# Substitutions in a minibinder against a MazF family protein

The target is a MazF family transcriptional regulator from a marine sediment metagenome.

Target sequence: MELRRGHIISINKKEWQHSKSKPYRPALVVIEGKGEYTIAAPITHVKKRNKYCIEIHSPDDLVEGSLKYKVSYIKVNDTQPISNKSIRKIIGRINQEKIKEVLTILDEILEKKLIK

Starting binder sequence: MTKEEVLKKADELFEEYGSPESEREDFKKFLKEEIEFMEKNGKEFKSELAILLASINNKLAKNK

Computed backbone of the complex, before any changes:
Amino acid sequence: MELRRGHIISINKKEWQHSKSKPYRPALVVIEGKGEYTIAAPITHVKKRNKYCIEIHSPDDLVEGSLKYKVSYIKVNDTQPISNKSIRKIIGRINQEKIKEVLTILDEILEKKLIK
Amino acid sequence: MTKEEVLKKADELFEEYGSPESEREDFKKFLKEEIEFMEKNGKEFKSELAILLASINNKLAKNK
């Protein structure tokens, strides 16, 4: 499985440690890993009031595949390494405009967290 | 950020969160592998390295 930035992947929810009722969750690949980890942002259908969540419309914002819900949210502020062993499959890919939006928000978050 | 600054900041994060040695070894190996890949492929270091560091910070914070 060759991952690229912008892929939407299905992962084992244990990586999020949040719920036992849903075994797998979608996530966005931000940086593809070569070894044990991939850097990914969780995707949820529950609207968050966090300003760092980006809205995705399926299929309008996808170049491949689909999401279960017409509207989903990328939790960019929760971007983190995930074990490659937790990845089940690629379920879609967002378009370049959405990738740029994600990177812009991530840069904003990094600026606030890394400036001391 | 330079690769040396990223590795130094990662060590600071591991100390701040009190990370176990196995987790530190895993993430440092990951960082070094990604940095080597970026160097071999001529990728821009600043944004990518900062993203890697912030992602590790997020994971360590959630482990607490």

All structures and binding outcomes described here are computed predictions, not measurements.

## F to V at position 30

F30 lies in helix 2 of the starting binder, whose placement on the target is too uncertain to assign contacts. Valine here is predicted to weaken binding. The variant cannot be placed reliably either, so contacts offer no explanation, and the starting design remains the running best.

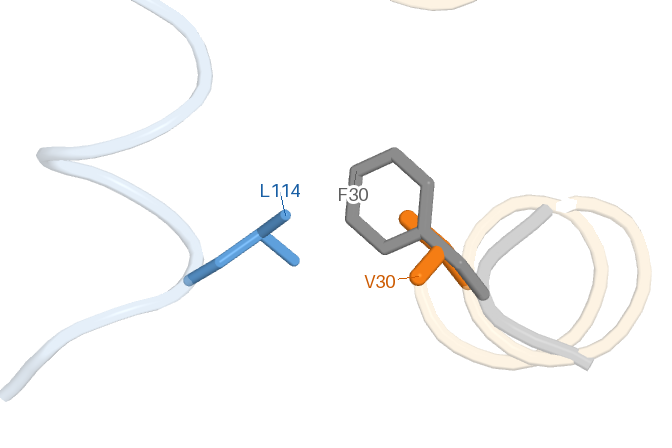
F to V at position 30 near target L114, with the old binder laid onto the new pose (old side chain gray, new one orange, target residues blue). Dashes in these pictures mark polar contacts in a single prediction; a bond that most other predictions lack is treated as absent in the text.

## L to V at position 52

Binder L52, in helix 3, likewise has no assignable contacts. This substitution is predicted to strengthen binding and gives a new running best. V52 grazes target I31 and I39, and its shorter side chain may let the helix settle against this hydrophobic surface.

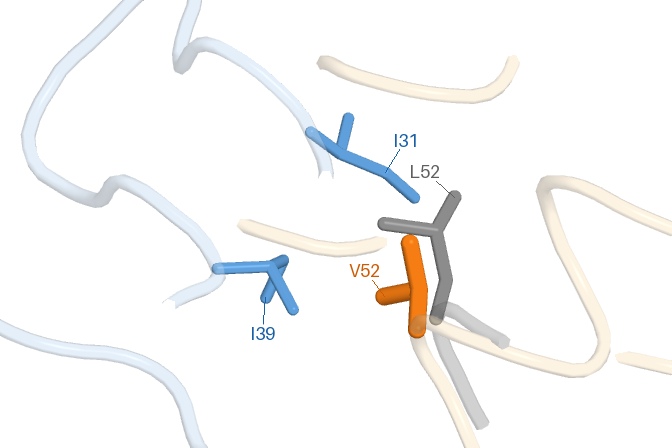
L to V at position 52, with target I31 and I39.

## K to R at position 9 and N to W at position 57

Binder K9, in helix 1, makes no lasting contact, while N57, in helix 3, brushes target K113. The pair is predicted to weaken binding and is dropped. The binder's placement becomes uncertain again. A bulky tryptophan may fit poorly, but its effect cannot be separated from the arginine's.

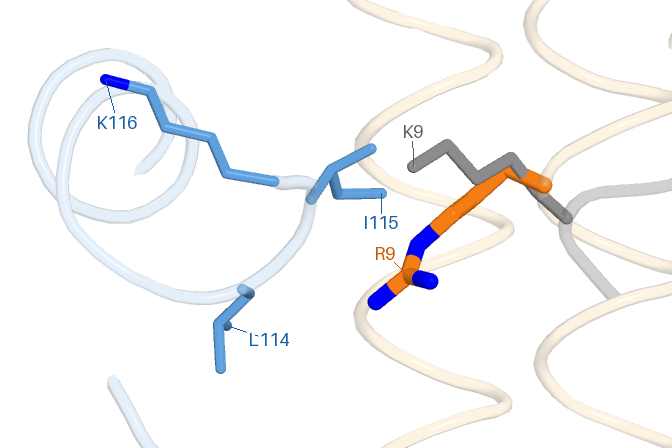
K to R at position 9, with target L114, I115 and K116.

## S to Y at position 55

Binder S55, in helix 3, rests against target I39 and Q80. Tyrosine is predicted to weaken binding greatly, so serine stays. No dependable binding geometry emerges, plausibly because the aromatic ring needs more room than this site offers.

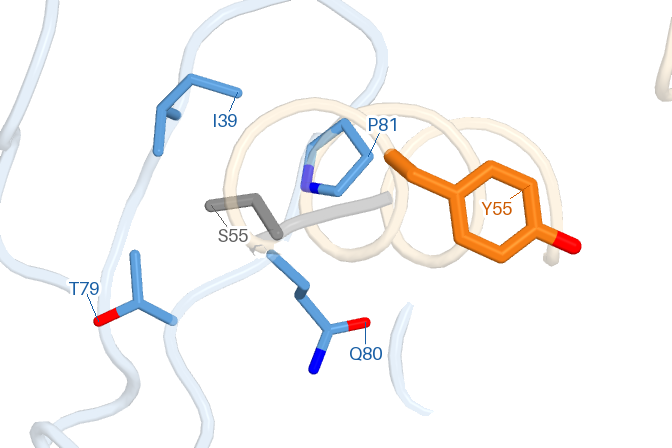
S to Y at position 55, overlaid on the earlier pose, with target I39, T79, Q80 and P81.

## E to Q at position 34

Binder E34, in helix 2, lightly contacts target G33 and K34. Glutamine is predicted to strengthen binding and is carried forward. Q34 skims the target from I31 to K34, and binder I51 now packs against target L106. Replacing the carboxylate with a neutral amide of similar size may relieve repulsion from target E32.

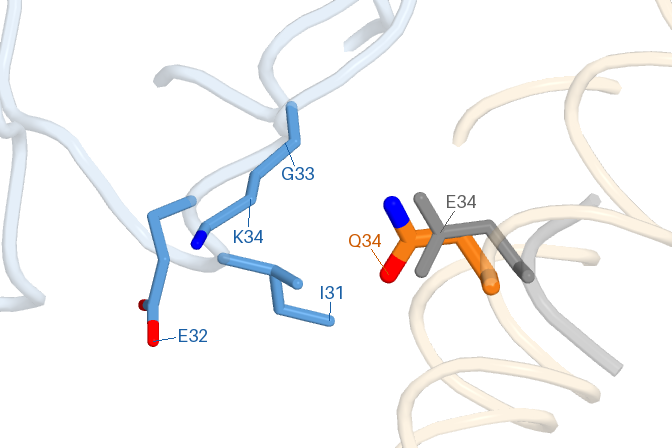
E to Q at position 34, with target I31, E32, G33 and K34.

## I to Y at position 51

Binder I51, in helix 3, lies against target I31 and L106. Tyrosine is predicted to leave binding essentially unchanged, and the running best keeps isoleucine.

Y51 retains those partners, reaches target L103, D107 and L110, and hydrogen-bonds to D107. Binder V52 gains packing with target I39, while binder L53 loses target I115. These changes may offset one another: a residue that touches more of the target does not necessarily improve the design.

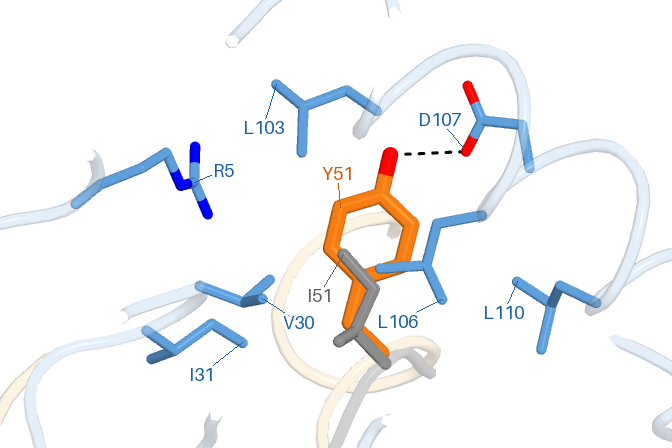
I to Y at position 51, with target I31, L103, L106, D107 and L110.

## F to Y at position 37 and S to A at position 55

Binder F37, in helix 2, leans on target K34, and binder S55 on target I39 and Q80. Together the substitutions are predicted to strengthen binding, and both enter the running best.

Binder Y37 keeps its packing and uses its new hydroxyl to hydrogen-bond to target E32. Binder A55 fits against target I39, T79 and Q80. Binder Q34 gains a hydrogen bond to the backbone of target K34, and binder K43 a salt bridge with target E32, although packing between binder L53 and target I115 is lost. Better polar pairing and a snug methyl group could each contribute.

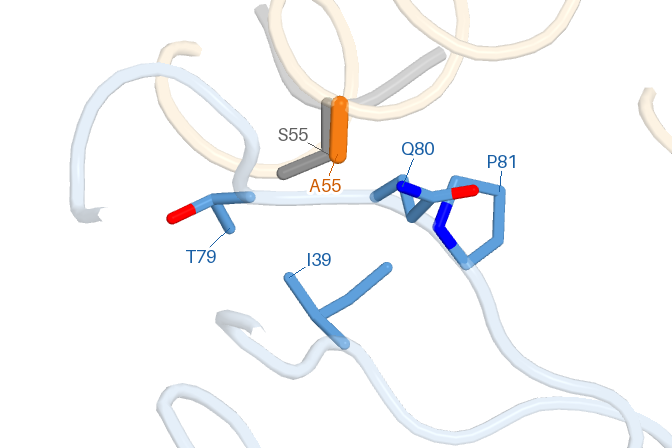
S to A at position 55, with target I39, T79, Q80 and P81.

## A to S at position 50 and N to D at position 57

In binder helix 3, A50 contacts target L110, while N57 now has no steady partner. This variant is predicted to strengthen binding and becomes the running best.

S50 still meets target L110, and D57 forms a salt bridge with target K113. Binder E48, V52 and A54 gain packing against target I31, I39 and K113, respectively. The new charge pair may draw the helix closer, though neither substitution is tested alone.

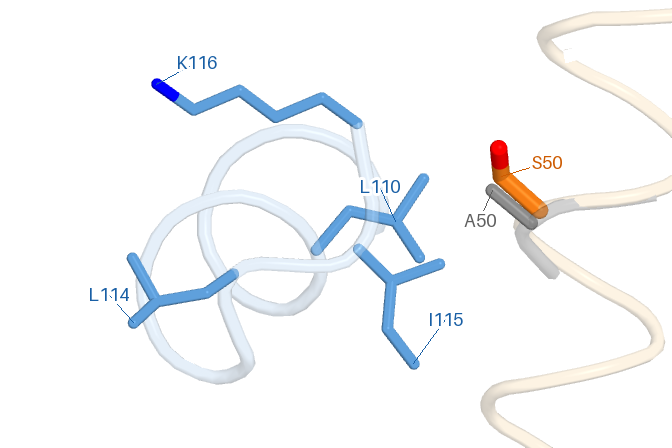
A to S at position 50, with target L110, L114, I115 and K116.

## F to M at position 27 and K to T at position 59

Binder F27, in helix 2, sits against target Y37 and P81, and binder K59, in helix 3, meets the same proline. Changing both is predicted to weaken binding sharply, and neither change is kept. The variant has no reliable placement. Losing the aromatic ring, the long lysine chain or both may undo the packing around target P81.

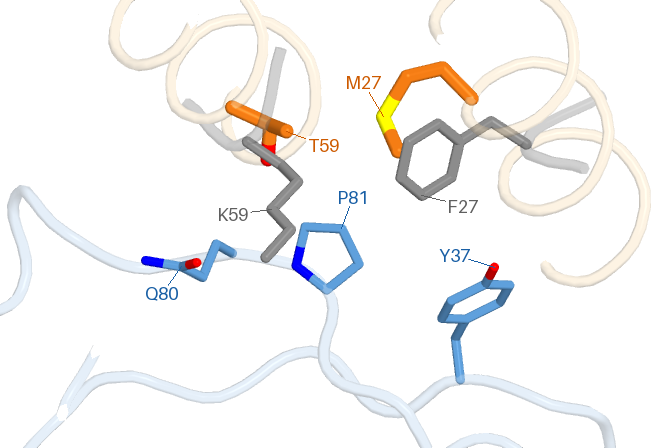
F to M at position 27 and K to T at position 59, with target Y37, Q80 and P81.

## K to M at position 9 and D to L at position 26

Binder K9 has no regular partner, whereas D26, in helix 2, both packs against and hydrogen-bonds to target Y37. The combination is predicted to weaken binding substantially and is discarded.

M9 grazes target L114, and L26 keeps the packing but cannot make the hydrogen bond. Binder Q34 loses a hydrogen bond to the backbone of target E32, and binder E48 and V52 lose packing with target I31 and I39. Position 26 may need a polar group, although M9 could share responsibility.

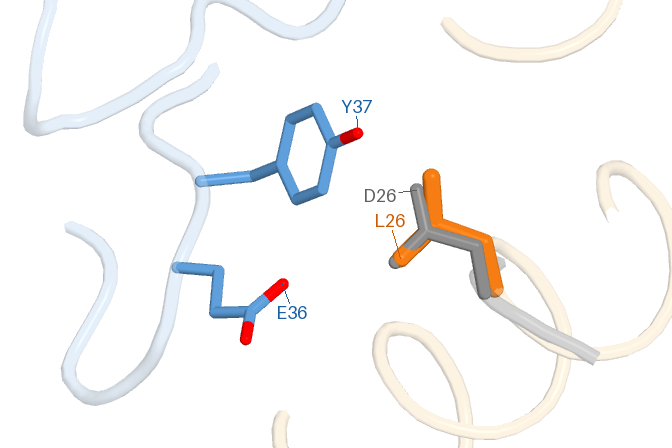
D to L at position 26, with target E36 and Y37.

## I to M at position 51 and K to R at position 59

Binder I51 contacts target I31 and L106, and binder K59 contacts target P81. These substitutions are predicted to weaken binding, so the running best stands.

Both new residues keep the old partners. M51 adds target L103, and R59 hydrogen-bonds to target Q80 and the backbone of P81. Target I31 trades packing with binder E48 for binder V52. The contacts do not account for the outcome.

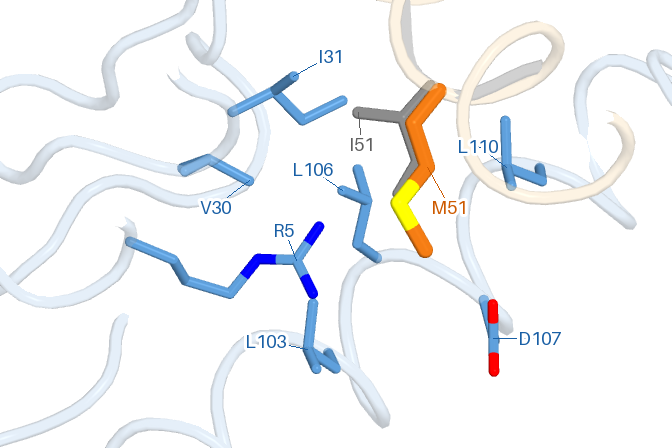
I to M at position 51, with target I31, L103, L106 and their neighbours.

## F to A at position 30, K to S at position 32, E to I at position 39 and A to S at position 54

Binder F30 now packs against target Y37 and I39, while binder K32 and E39, also in helix 2, lack steady contacts. Binder A54, in helix 3, touches target K113. The set is predicted to weaken binding greatly and is not retained.

A30 contacts target E36 and Y37 but no longer reaches target I39. S54 hydrogen-bonds to target K113 through both backbone and side chain, and binder M38 gains packing with target I31. Binder Y37 loses its hydrogen bond to target E32, and binder E48 and V52 lose their packing. Removal of the ring at position 30 is a plausible cause, but it is not isolated.

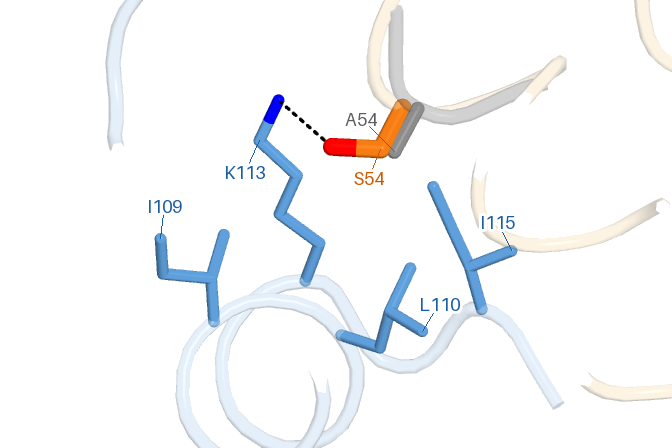
A to S at position 54, with target I109, L110, K113 and I115.

## M to I at position 1 and N to T at position 58

M1, at the binder's N terminus, brushes target I115. Binder N58, in helix 3, hydrogen-bonds to target K113 and to the backbone of target N77 and T79. The pair is predicted to make little difference to binding and is set aside.

I1 packs against target K116 and shares a backbone hydrogen bond with it, and binder S50 also bonds to that residue's backbone. T58 exchanges the asparagine's hydrogen bonds for packing against target D78. Gains and losses may roughly cancel.

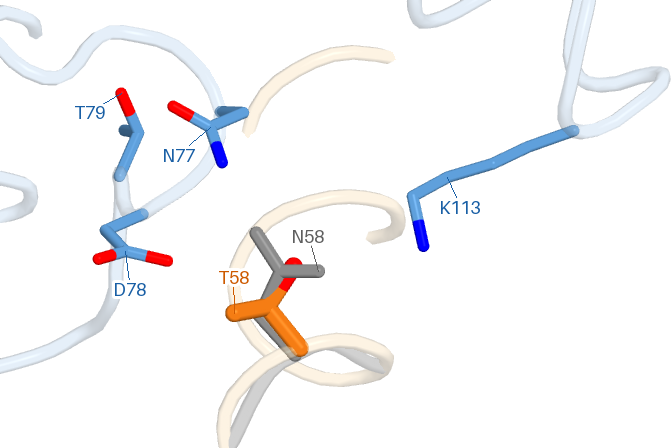
N to T at position 58, with target N77, D78, T79 and K113.

## D to S at position 26, N to E at position 41, E to D at position 44 and A to S at position 54

Binder D26 packs against and hydrogen-bonds to target Y37, and binder A54 touches target K113. Neither N41, in binder helix 2, nor E44, in the following loop, has a lasting contact. The variant is predicted to strengthen binding, and all four substitutions are carried forward.

S26 hydrogen-bonds to target E36 and Y37, and S54 bonds to target K113 through backbone and side chain. E41 and D44 remain without steady partners. Serine at position 26 may help by removing a negative charge beside target E36 while preserving hydrogen bonding. S54 has now appeared in variants with opposite outcomes, so its own contribution is unresolved.

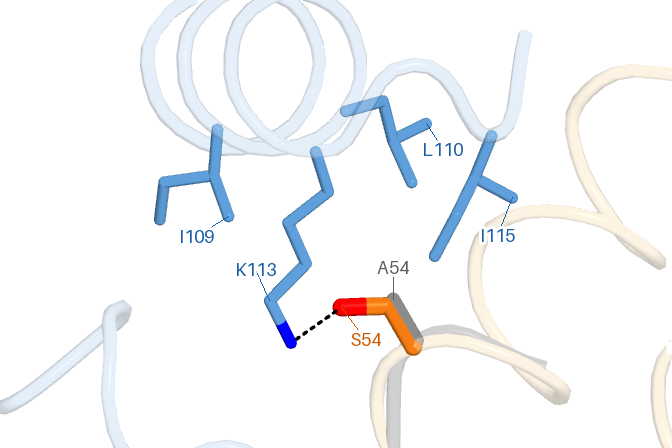
A to S at position 54, with target I109, L110, K113 and I115.

## L to F at position 7 and N to T at position 58

Binder L7, in helix 1, has no consistent contact, and binder N58 bonds to target K113 and the backbone of target N77 and T79. This pairing is predicted to strengthen binding, making it the running best.

F7 has no steady target partner either. T58 packs against target D78 and this time keeps a hydrogen bond to target K113. Binder Y37 gains a hydrogen bond to target R4, and binder D57 gains packing with target K113, while binder V52 loses target I39. Because T58 earlier belonged to a neutral variant, the gain may depend on F7 or on the substitutions adopted in between.

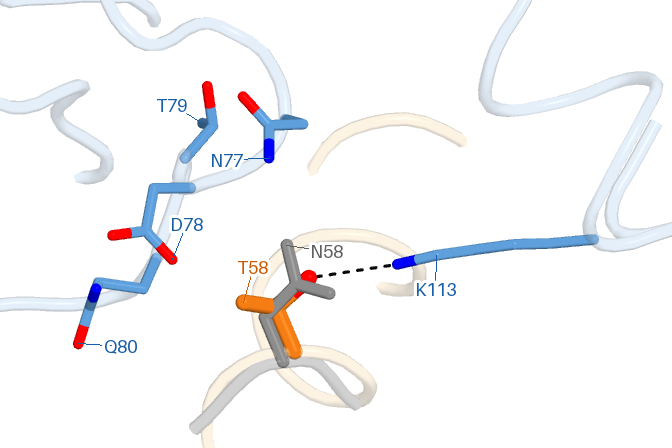
N to T at position 58, with target N77, D78, T79, Q80 and K113.

## F to L at position 27 and L to H at position 53

Binder F27 rests on target Y37 and P81, and binder L53, in helix 3, on target I115. Replacing them is predicted to weaken binding severely, so both stay. The complex can no longer be modelled with confidence. This again suggests that position 27 needs its ring, although a more polar histidine beside target I115 could also be responsible.

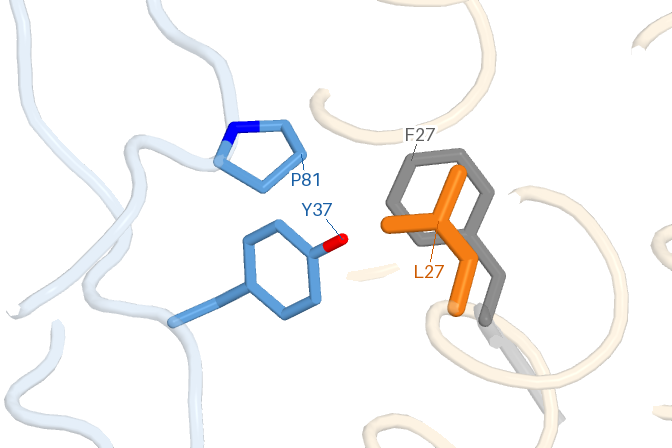
F to L at position 27, with target Y37 and P81.

## E to R at position 48 and I to V at position 51

Binder E48, in helix 3, forms a salt bridge with target R5 and contacts target I31. Binder I51 spans target I31 and L106. The substitutions are predicted to weaken binding and are dropped.

R48 still touches target I31 and pairs with target E32, but brings positive charge close to target R5. V51 keeps only target I31. Binder K43 loses its salt bridge with target E32, and binder Y37 loses target R4 and K34. Charge repulsion and reduced hydrophobic packing may both matter.

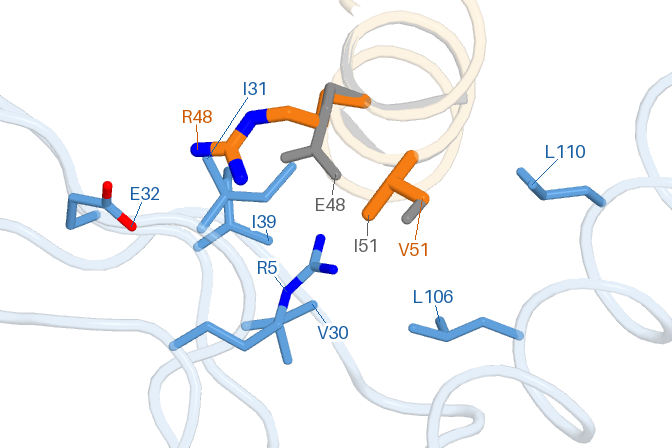
E to R at position 48 and I to V at position 51, with target R5, I31, E32, L106 and their neighbours.

## Q to R at position 34

Binder Q34 hydrogen-bonds to the backbone of target E32. Arginine is predicted to weaken binding, and the running best keeps glutamine.

R34 preserves that bond and adds a salt bridge with target E32 and packing against target I31. Binder S26 also gains packing with target Y37. However, the binder's own Y37 loses its contacts with target R4 and E32. Arginine probably competes with this tyrosine, disrupting more than its salt bridge repays.

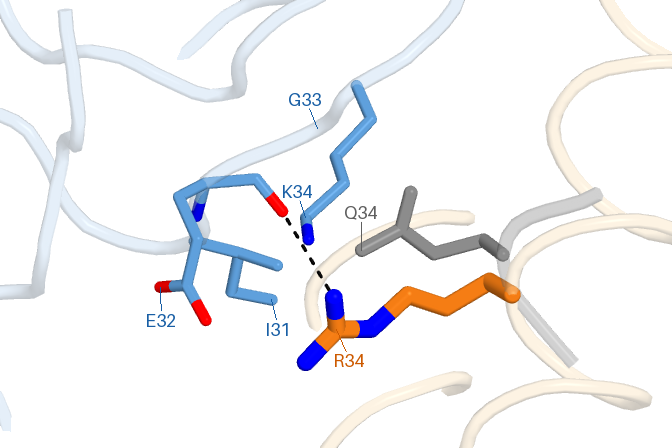
Q to R at position 34, with target I31, E32, G33 and K34.

## F to K at position 30 and E to K at position 33

In binder helix 2, F30 lies against target Y37 and I39, and E33 just reaches target G35 and E36. The two lysines are predicted to weaken binding drastically and are not adopted. No trustworthy placement remains. Putting a charge into the hydrophobic contact at position 30 is a likely cause, though the charge reversal at position 33 may contribute.

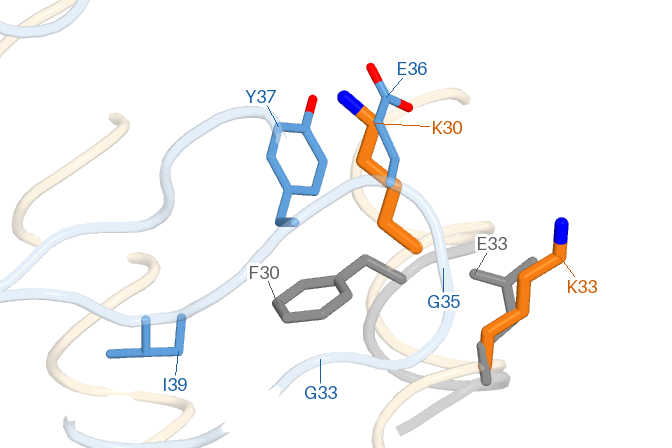
F to K at position 30 and E to K at position 33, overlaid on the earlier pose, with target G33, G35, E36, Y37 and I39.

## The final design

The best design overall is the variant that introduces L to F at position 7 and N to T at position 58. It also carries S26, Q34, Y37, E41, D44, S50, V52, S54, A55 and D57. Together these substitutions are predicted to strengthen binding greatly relative to the start, and the interface is modelled with confidence.

Final binder sequence: MTKEEVFKKADELFEEYGSPESERESFKKFLKEQIEYMEKEGKDFKSELSIVLSAIDTKLAKNK

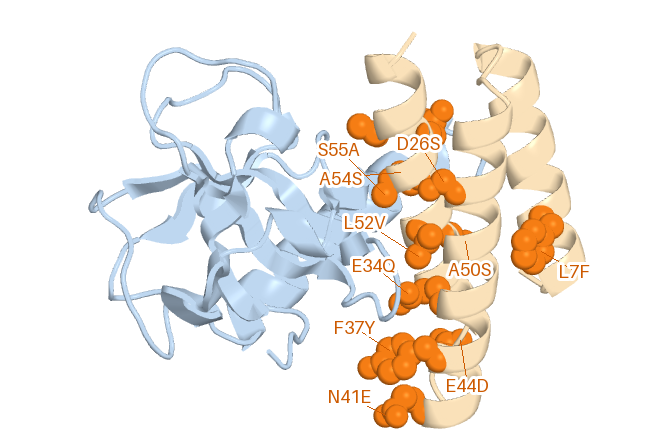
The final complex, with the target pale blue, the binder pale orange and side chains that differ from the start as orange spheres.

## What the predictions favor against this target

The predictions favor an interface built from binder helices 2 and 3 around a hydrophobic center. Aromatic F27 and F30 cover target Y37, I39 and P81. Every variant replacing either ring is predicted to weaken binding, although only position 30 is changed alone. Isoleucine at position 51 meets target I31 and L106, with tyrosine offering no clear advantage, and binder L53 covers target I115. Valine is preferred to leucine at position 52, and position 55 suits a small residue such as alanine.

Around this center, the favored side chains are polar and matched to their neighbours. Binder S26 offers a hydroxyl to target E36 and Y37. The binder's neutral Q34, hydroxyl-bearing Y37 and positive K43 all engage target E32. Binder S54, D57 and T58 surround target K113, while binder E48 and K62 pair with the opposite charges of target R5 and D78. Many of these residues arrive in combinations or are never varied, so their individual value is inferred.

The predictions argue against bulk at position 55 and against either glutamate or arginine at position 34. With less certainty, they also disfavor a hydrophobic residue at position 26, positive charge at position 48 and tryptophan at position 57. Any new contact has to be weighed against the ones it displaces.